# Fitting a nanobody to a MarR family regulator

The surface this nanobody covers is mostly helical, with a short loop at one edge and a mix of charged and nonpolar side chains. It belongs to a DNA-binding MarR family transcriptional regulator from Eubacteriales.

Target sequence: MAKREKLIEFDTLLQELFKSNNCQLKELLHDLVTPTQFFLLKLIATKESCKAADIAHILDISPSAATTILDRLCKNGWVERDRSDKDRRIVWLKVTESGKTLLSDIEAKRFKLLVSQFDNITAEEIERTCEVFKKILKRR

Starting nanobody: QVQLQESGGGLVQPGGSLRLSCAASGSSLRIYAMGWYRQPPGKQREWVATIFLYGAAVYADSVKGRFAISRDNAKNTVYLQMNDLKPEDTAVYYCNALVGIDTSWGQGTQVTVSS

Predicted structure:
């Protein structure tokens, strides 16, 4: 089978998988948090040090849009801002205890959904798929 | 480069218990997901349990209710408490950690359940 024809099929399937995953995530979240809020919360959680100024660059959005998303996360009590005593231009971001609880609950529910979606797929097939995705992502 | 070191394997009788440990070192990022996999004799490696940064844990059906995964973020260590062990739990147990898009694996520790 020709590689080029398979790339068209691959691209189509990838787009459908993103659409399906997004729909399922929205249903799981019951409007508690948007997908963008979840992504940003997870990003802040995994960085040892995360500055408010970095968010616009990481998300590839305007500084004002980044401030709006951060304000929402802070208002909901999931993230707190901490201005640096050493350099007052720096505002550090930390996930609150409430934010940690939210992340923990969402991760458990999301993983159960993934297990259900892949019930008829072998561990070997999943591993091979991950290897291909890593090749694609590392070339960038 | 994340390095993983498992310990705690051994020989145990059916119905017994064992606690595995896996210490991680060398990461500049918080390790978002850590987990355990096992490879029974002559079979493919299979997933056992995963724990996320803030304590959410998920399990394979075959071990649910018998195994408990936990982590100590200060020590970058994940644990697997294995209770009510059965002969089919005999395997080499591997720890893994997901850092960014890369997965690191330990060397494995043998668990043998035999009468």
């Amino acid at each position: 089978m020709a590689k080029r024809e398979k790339l068209i099929e691959f691209d189509t399937l990838l787009q459908e998988l993103f659409k399906s995953n997004n729909c399922q995530l929205k249903e799981l979240l019951h409007d508690l948090v948007t997908p963008t809020q979840f992504f940003l919360l997870k990003l802040i959680a995994t960085k040892e040090s995360c500055k408010a100024a970095d968010i616009a660059h990481i998300l590839d959005i305007s500084p004002s849009a980044a401030t709006t998303i951060l304000d929402r996360l802070c208002k909901n009590g999931w993230v707190e801002r901490d201005r640096s005593d050493k350099d007052r231009r720096i505002v550090w971001l930390k996930v609150t205890e409430s934010g940690k609880t939210l992340l923990s609950d969402i991760e458990a529910k999301r993983f159960k959904l993934l297990v259900s979606q892949f019930d008829n797929i072998t561990a070997e097939e999943i591993e091979r798929t991950c290897e291909v995705f890593k090749k694609i992502l590392k070339r960038r | 480069q994340v390095q993983l070191q498992e310990s705690g394997g051994g020989l145990v009788q059916p119905g017994g218990s064992l606690r595995l440990s896996c210490a991680a070192s060398g990461s500049s990022l918080r390790i978002y997901a850590m987990g355990w996999y096992r490879q029974p004799p002559g079979k493919q490696r299979e997933w056992v349990a995963t724990i996320f940064l803030y304590g959410a844990a998920v399990y394979a059906d075959s071990v649910k209710g018998r195994f408990a995964i936990s982590r100590d973020n200060a020590k970058n260590t994940v644990y697997l408490q294995m209770n009510d062990l059965k002969p089919e739990d005999t395997a080499v147990y591997y720890c893994n950690a997901l850092v960014g898009i890369d997965t690191s694996w330990g060397q494995g520790t043998q668990v043998t359940v035999s009468s």

All structures and outcomes here are computed predictions, so real binding may differ. Residues are numbered sequentially along each chain, not by an antibody scheme. Each step mutates the reference, meaning the best design so far, in its binding loops (CDR1, CDR2 and CDR3).

## Step 1: L29I, Y32F, G55R and T103L

Q: The binder's Tyr32, in CDR1, rests against target Lys42, Thr46 and Glu107, hydrogen-bonding to the glutamate. Binder Leu29, Gly55 and Thr103 only graze target Thr46, Ser104 and Lys134, respectively. Are these mutations expected to enhance or reduce affinity?

A: They are expected to reduce it. No reliable pose emerges. Phenylalanine drops tyrosine's hydroxyl and offers no extra surface in return, which may matter, but any of the mutations could contribute.

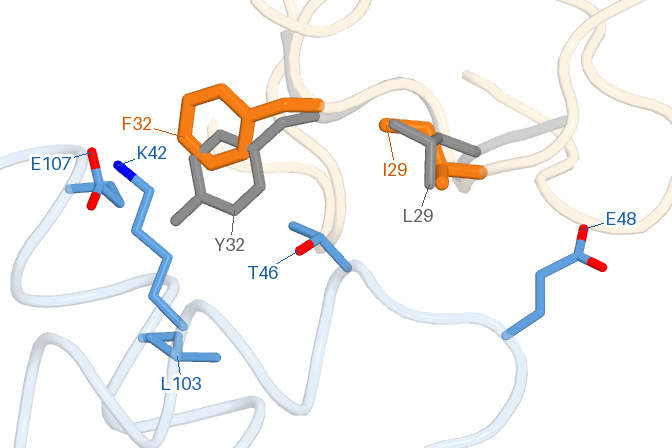
Y32F and L29I near target Lys42, Thr46 and Glu107, with old side chains gray, new ones orange and target residues blue. Each close-up shows one of several predicted models, with close polar atoms joined by dashes; the description keeps to bonds found in a majority of the models.

## Step 2: L29W and V58D

Q: Binder Leu29 brushes target Thr46, while Val58 in CDR2 leans on target Phe111. What's the verdict on L29W with V58D?

A: Neutral, with predicted binding about the same. Trp29 spreads across target Leu43, Thr46 and Lys47, and Asp58 still meets Phe111. The broader contact brings no evident gain, so the reference stays.

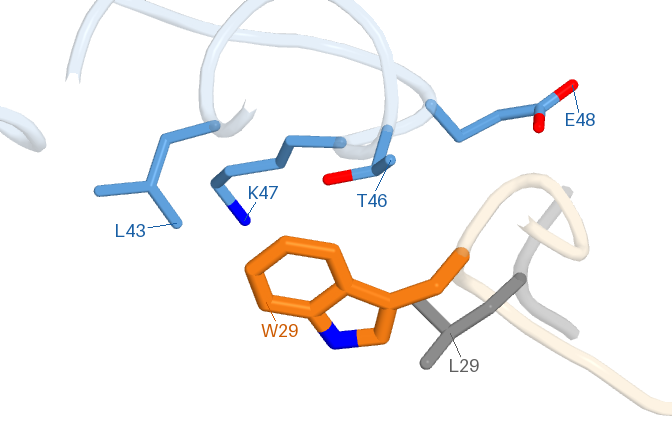
L29W beside target Leu43, Thr46, Lys47 and Glu48.

## Step 3: Y54R and T103I

Q: Tyr54 in CDR2 nestles against target Ala45, Lys100 and Leu103, and Thr103 in CDR3 skims target Lys134. Would Y54R with T103I make a stronger or weaker binder?

A: Much weaker, by prediction. The nanobody has no dependable placement. Arginine probably suits this site poorly, replacing a flat ring with a positive charge beside target Lys100, though T103I may share the blame.

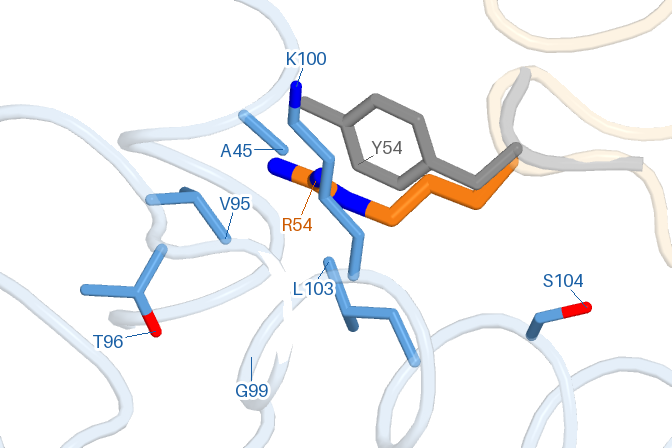
Y54R laid onto the reference pose, near target Ala45, Lys100 and Leu103.

## Step 4: R30G and Y54N

Q: Arg30 in CDR1 hydrogen-bonds to the target backbone at Ala45 and Thr46, and binder Tyr54 lies against target Ala45, Lys100 and Leu103. Do R30G and Y54N improve, impair or maintain binding?

A: They impair predicted binding severely. The pose is uncertain. Both replacements are smaller, so lost packing is a plausible cause, and glycine may also make CDR1 floppier.

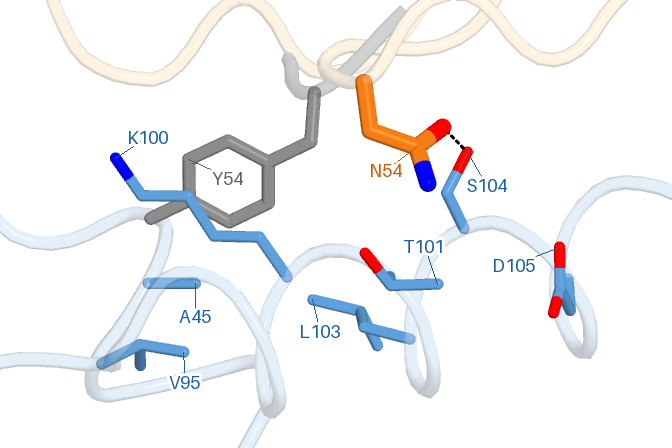
Y54N with target Ala45, Lys100, Leu103 and Ser104.

## Step 5: S28I and L29W

Q: In CDR1, Ser28 just reaches target Glu48, as Leu29 does target Thr46. Would S28I and L29W tighten or loosen the grip?

A: Neither, the prediction suggests. Trp29 again covers target Leu43, Thr46 and Lys47, while Ile28 hardly meets Glu48. Extra bulk at this edge seems tolerated but insufficient.

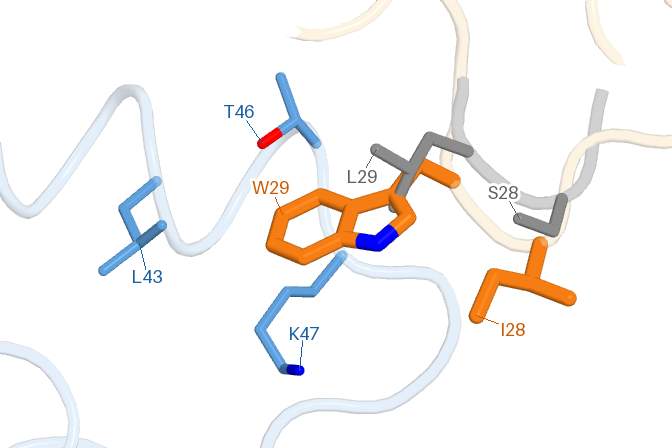
L29W and S28I near target Leu43, Thr46 and Lys47.

## Step 6: Y32W and F52R

Q: Binder Tyr32 contacts target Lys42, Thr46 and Glu107, and Phe52 in CDR2 also presses on Glu107. Is Y32W with F52R expected to enhance or reduce affinity?

A: It is expected to reduce it sharply. No trustworthy pose remains. Arginine beside a glutamate looks attractive, but losing the ring at binder position 52 may cost more than the charge offers. This step cannot separate the mutations.

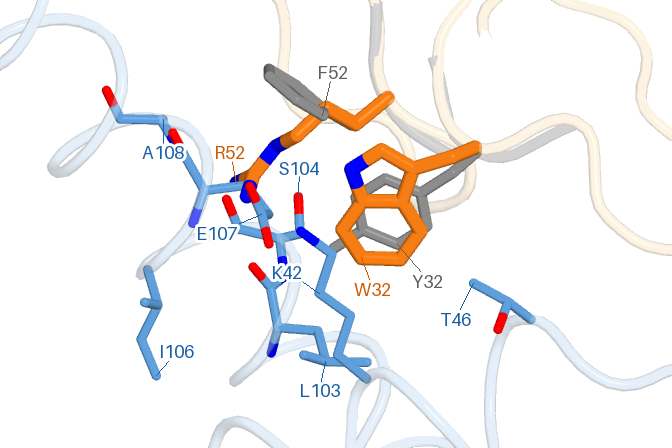
Y32W and F52R laid onto the reference pose, near target Lys42, Thr46 and Glu107.

## Step 7: R30S and G55A

Q: Binder Arg30 holds the target backbone at Ala45 and Thr46, and Gly55 in CDR2 lightly touches target Ser104. What's the verdict on R30S with G55A?

A: Unfavourable, with weaker predicted binding. The new contacts cannot be read with confidence. Serine lacks arginine's reach, and alanine may restrict a turn that suits glycine; either could be responsible.

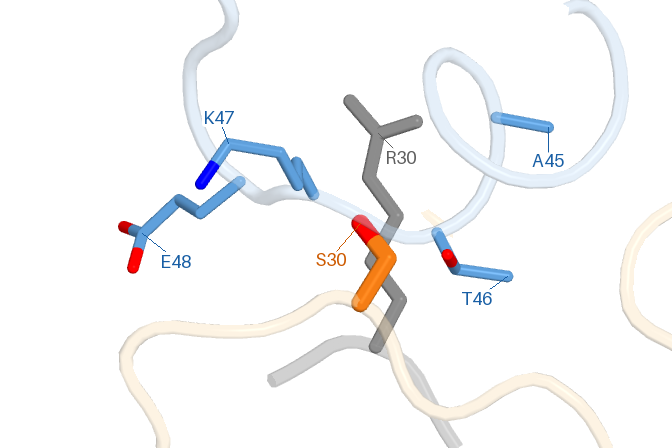
R30S beside target Ala45, Thr46, Lys47 and Glu48.

## Step 8: Y32W and V58D

Q: Binder Tyr32 sits against target Lys42, Thr46 and Glu107, and binder Val58 against target Phe111. Would Y32W with V58D give a stronger or weaker binder?

A: Stronger, as modelled, and this becomes the reference. Trp32 lacks the old hydrogen bond to Glu107 here, but keeps the packing and extends it to target Leu103. Asp58 stays on Phe111, and binder Tyr54 gains a backbone hydrogen bond to target Ser104.

The larger ring plausibly fills the site better, though neither mutation is tested alone. Its acceptance here also makes F52R the likelier problem in step 6.

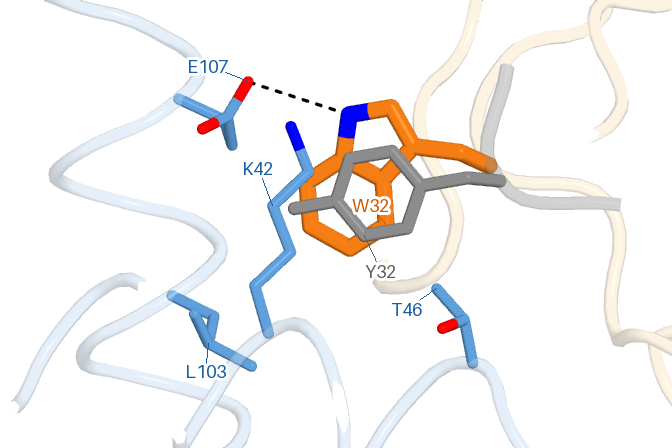
Y32W among target Lys42, Thr46, Leu103 and Glu107.

## Step 9: R30I and W32N

Q: Binder Arg30 rests on target Thr46, their backbones hydrogen-bonded, while binder Trp32 spans target Lys42, Thr46, Leu103 and Glu107. Do R30I and W32N improve, impair or maintain binding?

A: They are predicted to impair it greatly. No convincing pose appears. Asparagine is probably too small to bridge the target's helices as tryptophan does, although R30I could also contribute.

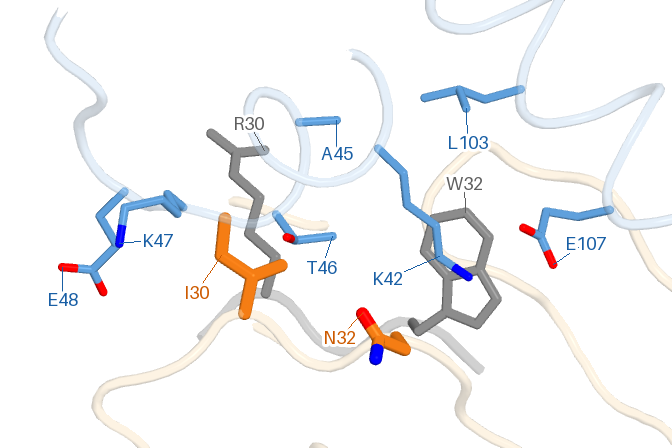
R30I and W32N near target Lys42, Thr46, Leu103 and Glu107.

## Step 10: Y54E, D58L, I101R and D102E

Q: Binder Tyr54 contacts target Ala45, Lys100, Leu103 and Ser104, and binder Asp58 meets target Phe111. In CDR3, Ile101 lies on target Leu137 and Lys138 with a backbone hydrogen bond to Lys134, while Asp102 now only grazes those lysines. Would these mutations tighten or loosen the grip?

A: Loosen it considerably, in the prediction. The pose is unresolved. Placing charges where Tyr54 and Ile101 cover nonpolar surface may be costly, because charged groups resist giving up water.

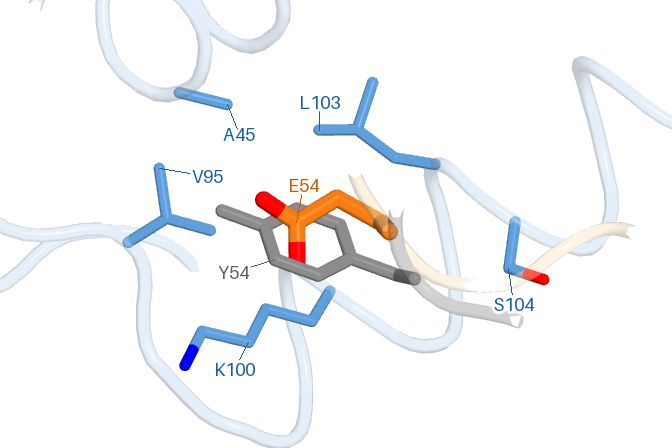
Y54E with target Ala45, Lys100, Leu103 and Ser104.

## Step 11: S28D and Y54Q

Q: Binder Ser28 skims target Glu48, and binder Tyr54 occupies its site by target Ala45, Lys100 and Leu103. Are S28D and Y54Q expected to enhance or reduce affinity?

A: A large reduction is expected. Again there is no reliable pose. Asp28 might repel Glu48, but arginine, asparagine, glutamate and glutamine at binder position 54 all accompany large losses, suggesting that the ring matters.

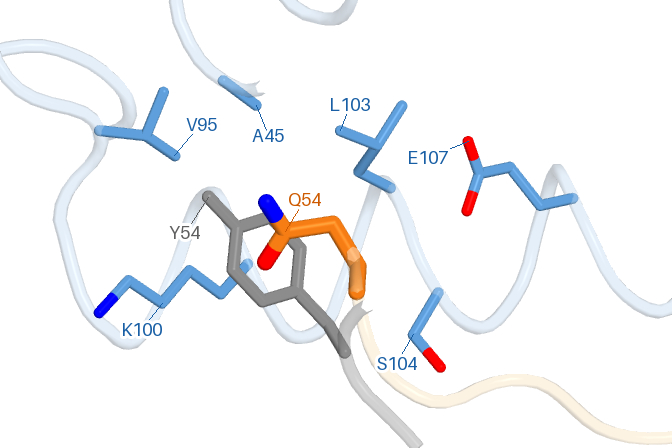
Y54Q near target Ala45, Lys100, Leu103 and Ser104.

## Step 12: L29W and V99A

Q: Binder Leu29 now leans on target Lys47, while Val99 in CDR3 has no lasting target contact. What's the verdict on L29W with V99A?

A: Neutral: computed binding is essentially unchanged, and neither mutation is kept. Trp29 reaches target Leu43, Thr46 and Lys47, and Ala99 stays off the interface. Once more, added contact need not mean a better design.

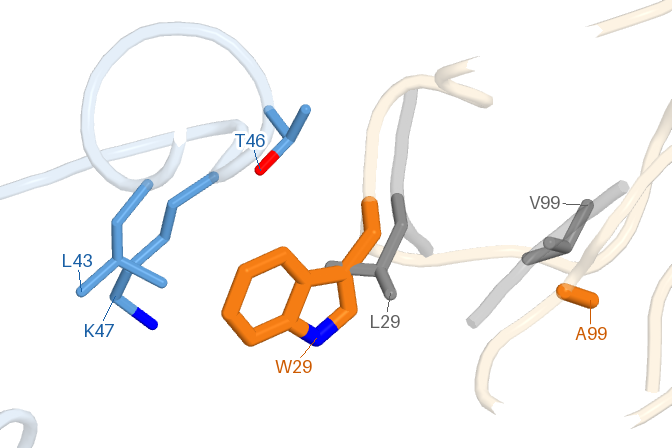
L29W and V99A, shown with target Leu43, Thr46 and Lys47.

## Step 13: S28T and L29F

Q: Binder Ser28 brushes target Glu48, and binder Leu29 rests on target Lys47. Would S28T with L29F make a stronger or weaker binder?

A: Neither; predicted binding is comparable, so the reference holds. Thr28 remains marginal, and Phe29 lies against target Thr46 and Lys47. This edge appears to accept several shapes of nonpolar side chain.

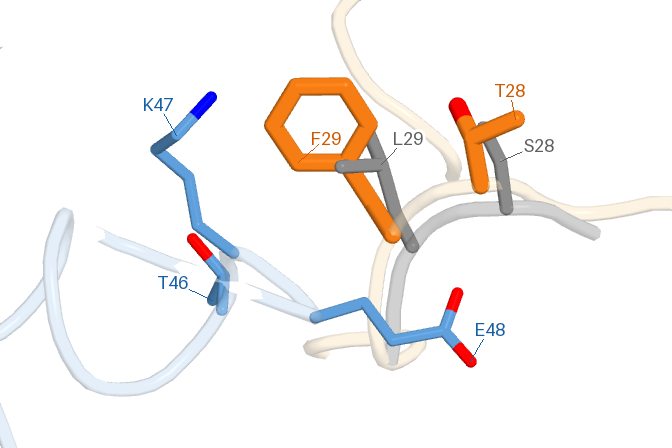
L29F and S28T beside target Thr46, Lys47 and Glu48.

## Step 14: L29P, W32L, G55P and I101A

Q: Binder Leu29 meets target Lys47, and binder Trp32 spans target Lys42, Thr46, Leu103 and Glu107. Binder Gly55 grazes target Ser104, while binder Ile101 engages target Lys134, Leu137 and Lys138. Do these mutations improve, impair or maintain binding?

A: They impair modelled binding badly. The nanobody cannot be placed reliably. Prolines may distort CDR1 and CDR2, while leucine and alanine offer less packing surface than the residues they replace.

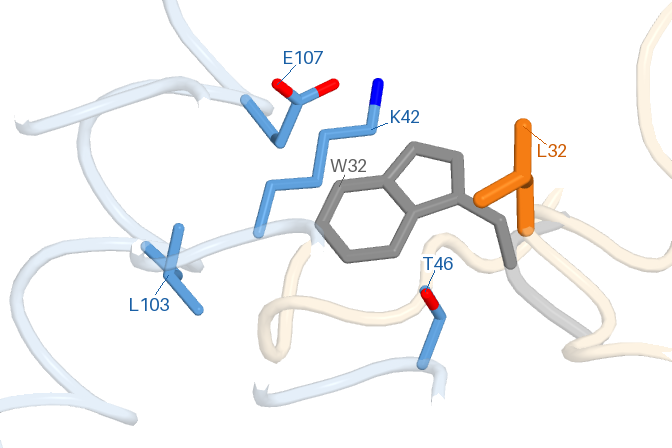
W32L laid onto the reference pose, among target Lys42, Thr46, Leu103 and Glu107.

## Step 15: L29W, T50I, L53K and L98Q

Q: Binder Leu29 touches target Lys47, and Leu53 in CDR2 touches target Ala45. Thr50 in CDR2 and Leu98 in CDR3 make no consistent target contact. Would these mutations tighten or loosen the grip?

A: Tighten it, according to the prediction, and all enter the reference. Ile50 joins the packing around target Phe111, and Lys53 hydrogen-bonds to the backbone of target Ala45. Trp29 lies on target Lys47 and Glu48, Gln98 stays clear, and binder Arg30 loses its hold on target Thr46.

The new CDR2 contacts are plausible contributors, since earlier variants with L29W are neutral, but no mutation is isolated.

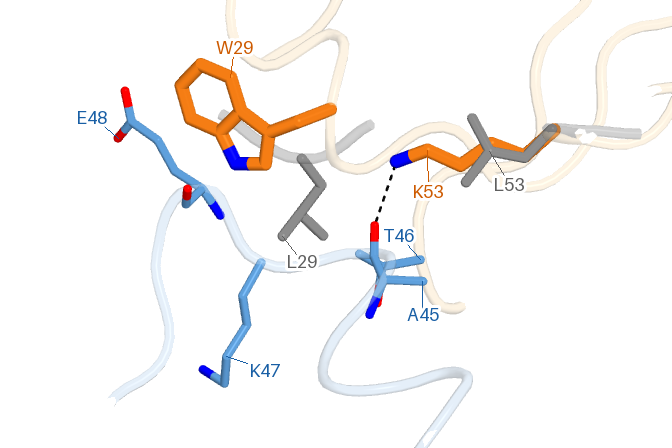
L29W and L53K near target Ala45, Thr46, Lys47 and Glu48.

## Step 16: S28I and V99A

Q: In this reference, neither Ser28 nor Val99 of the binder keeps contact with the target. Are S28I and V99A expected to enhance or reduce affinity?

A: They are expected to enhance it, and both are kept. Neither new side chain holds a target contact, so the contacts do not explain the gain.

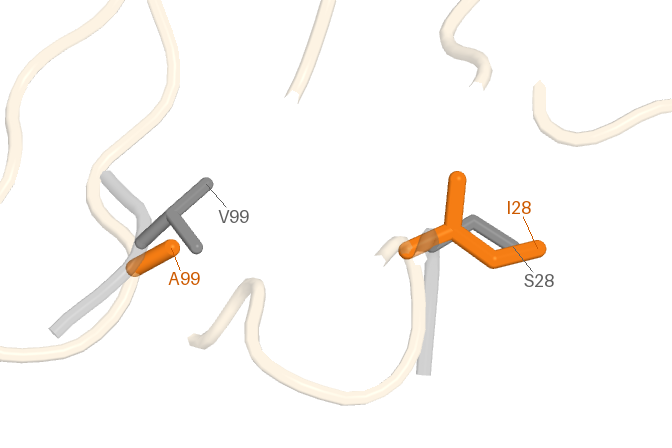
S28I and V99A, with no target residue close enough to draw.

## The resulting design

The best design comes from step 16 and carries S28I, L29W, Y32W, T50I, L53K, V58D, L98Q and V99A. It is predicted to bind far better than the starting nanobody, with moderate confidence in the modelled interface.

Final nanobody: QVQLQESGGGLVQPGGSLRLSCAASGSIWRIWAMGWYRQPPGKQREWVAIIFKYGAADYADSVKGRFAISRDNAKNTVYLQMNDLKPEDTAVYYCNAQAGIDTSWGQGTQVTVSS

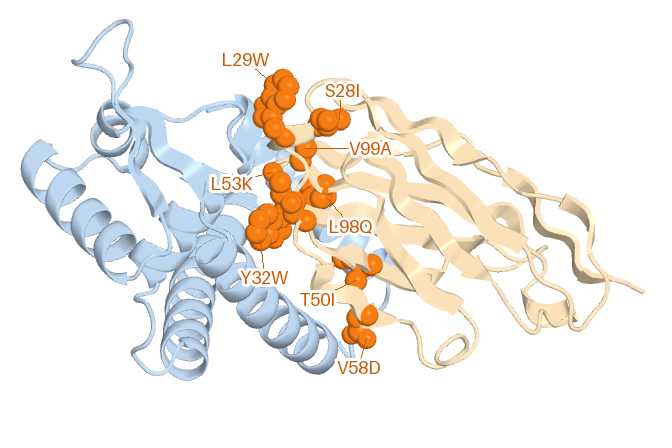
The whole final complex, with the target pale blue, the binder pale orange and side chains that differ from the start as orange spheres.

## What this target wants

The predictions favor an aromatic core on the binder: Trp32 against target Lys42, Thr46, Leu103 and Glu107, Phe52 against target Glu107 and Phe111, and Tyr54 against target Ala45, Lys100 and Leu103. The binder's framework Trp47, along with Ile50 and Asp58, adds packing around Phe111.

Hydrogen bonds surround this core. In the final model, binder Trp32 bonds to target Glu107, binder Lys53 to the backbone of target Ala45, and binder Thr103 to target Lys134. Binder Tyr54 and Ala56 make backbone hydrogen bonds with target Ser104. At the edges, binder Ile101 supplies nonpolar contact with target Leu137, and binder position 29 accepts leucine, phenylalanine or tryptophan.

The predictions disfavor designs that shrink binder position 32, swap the rings at 52 or 54 for polar or charged chains, or replace Gly55 or Ile101. Variants replacing binder Arg30 also fare poorly, although its contacts are absent from the final interface. Because every mutation comes with others, these preferences remain inferences.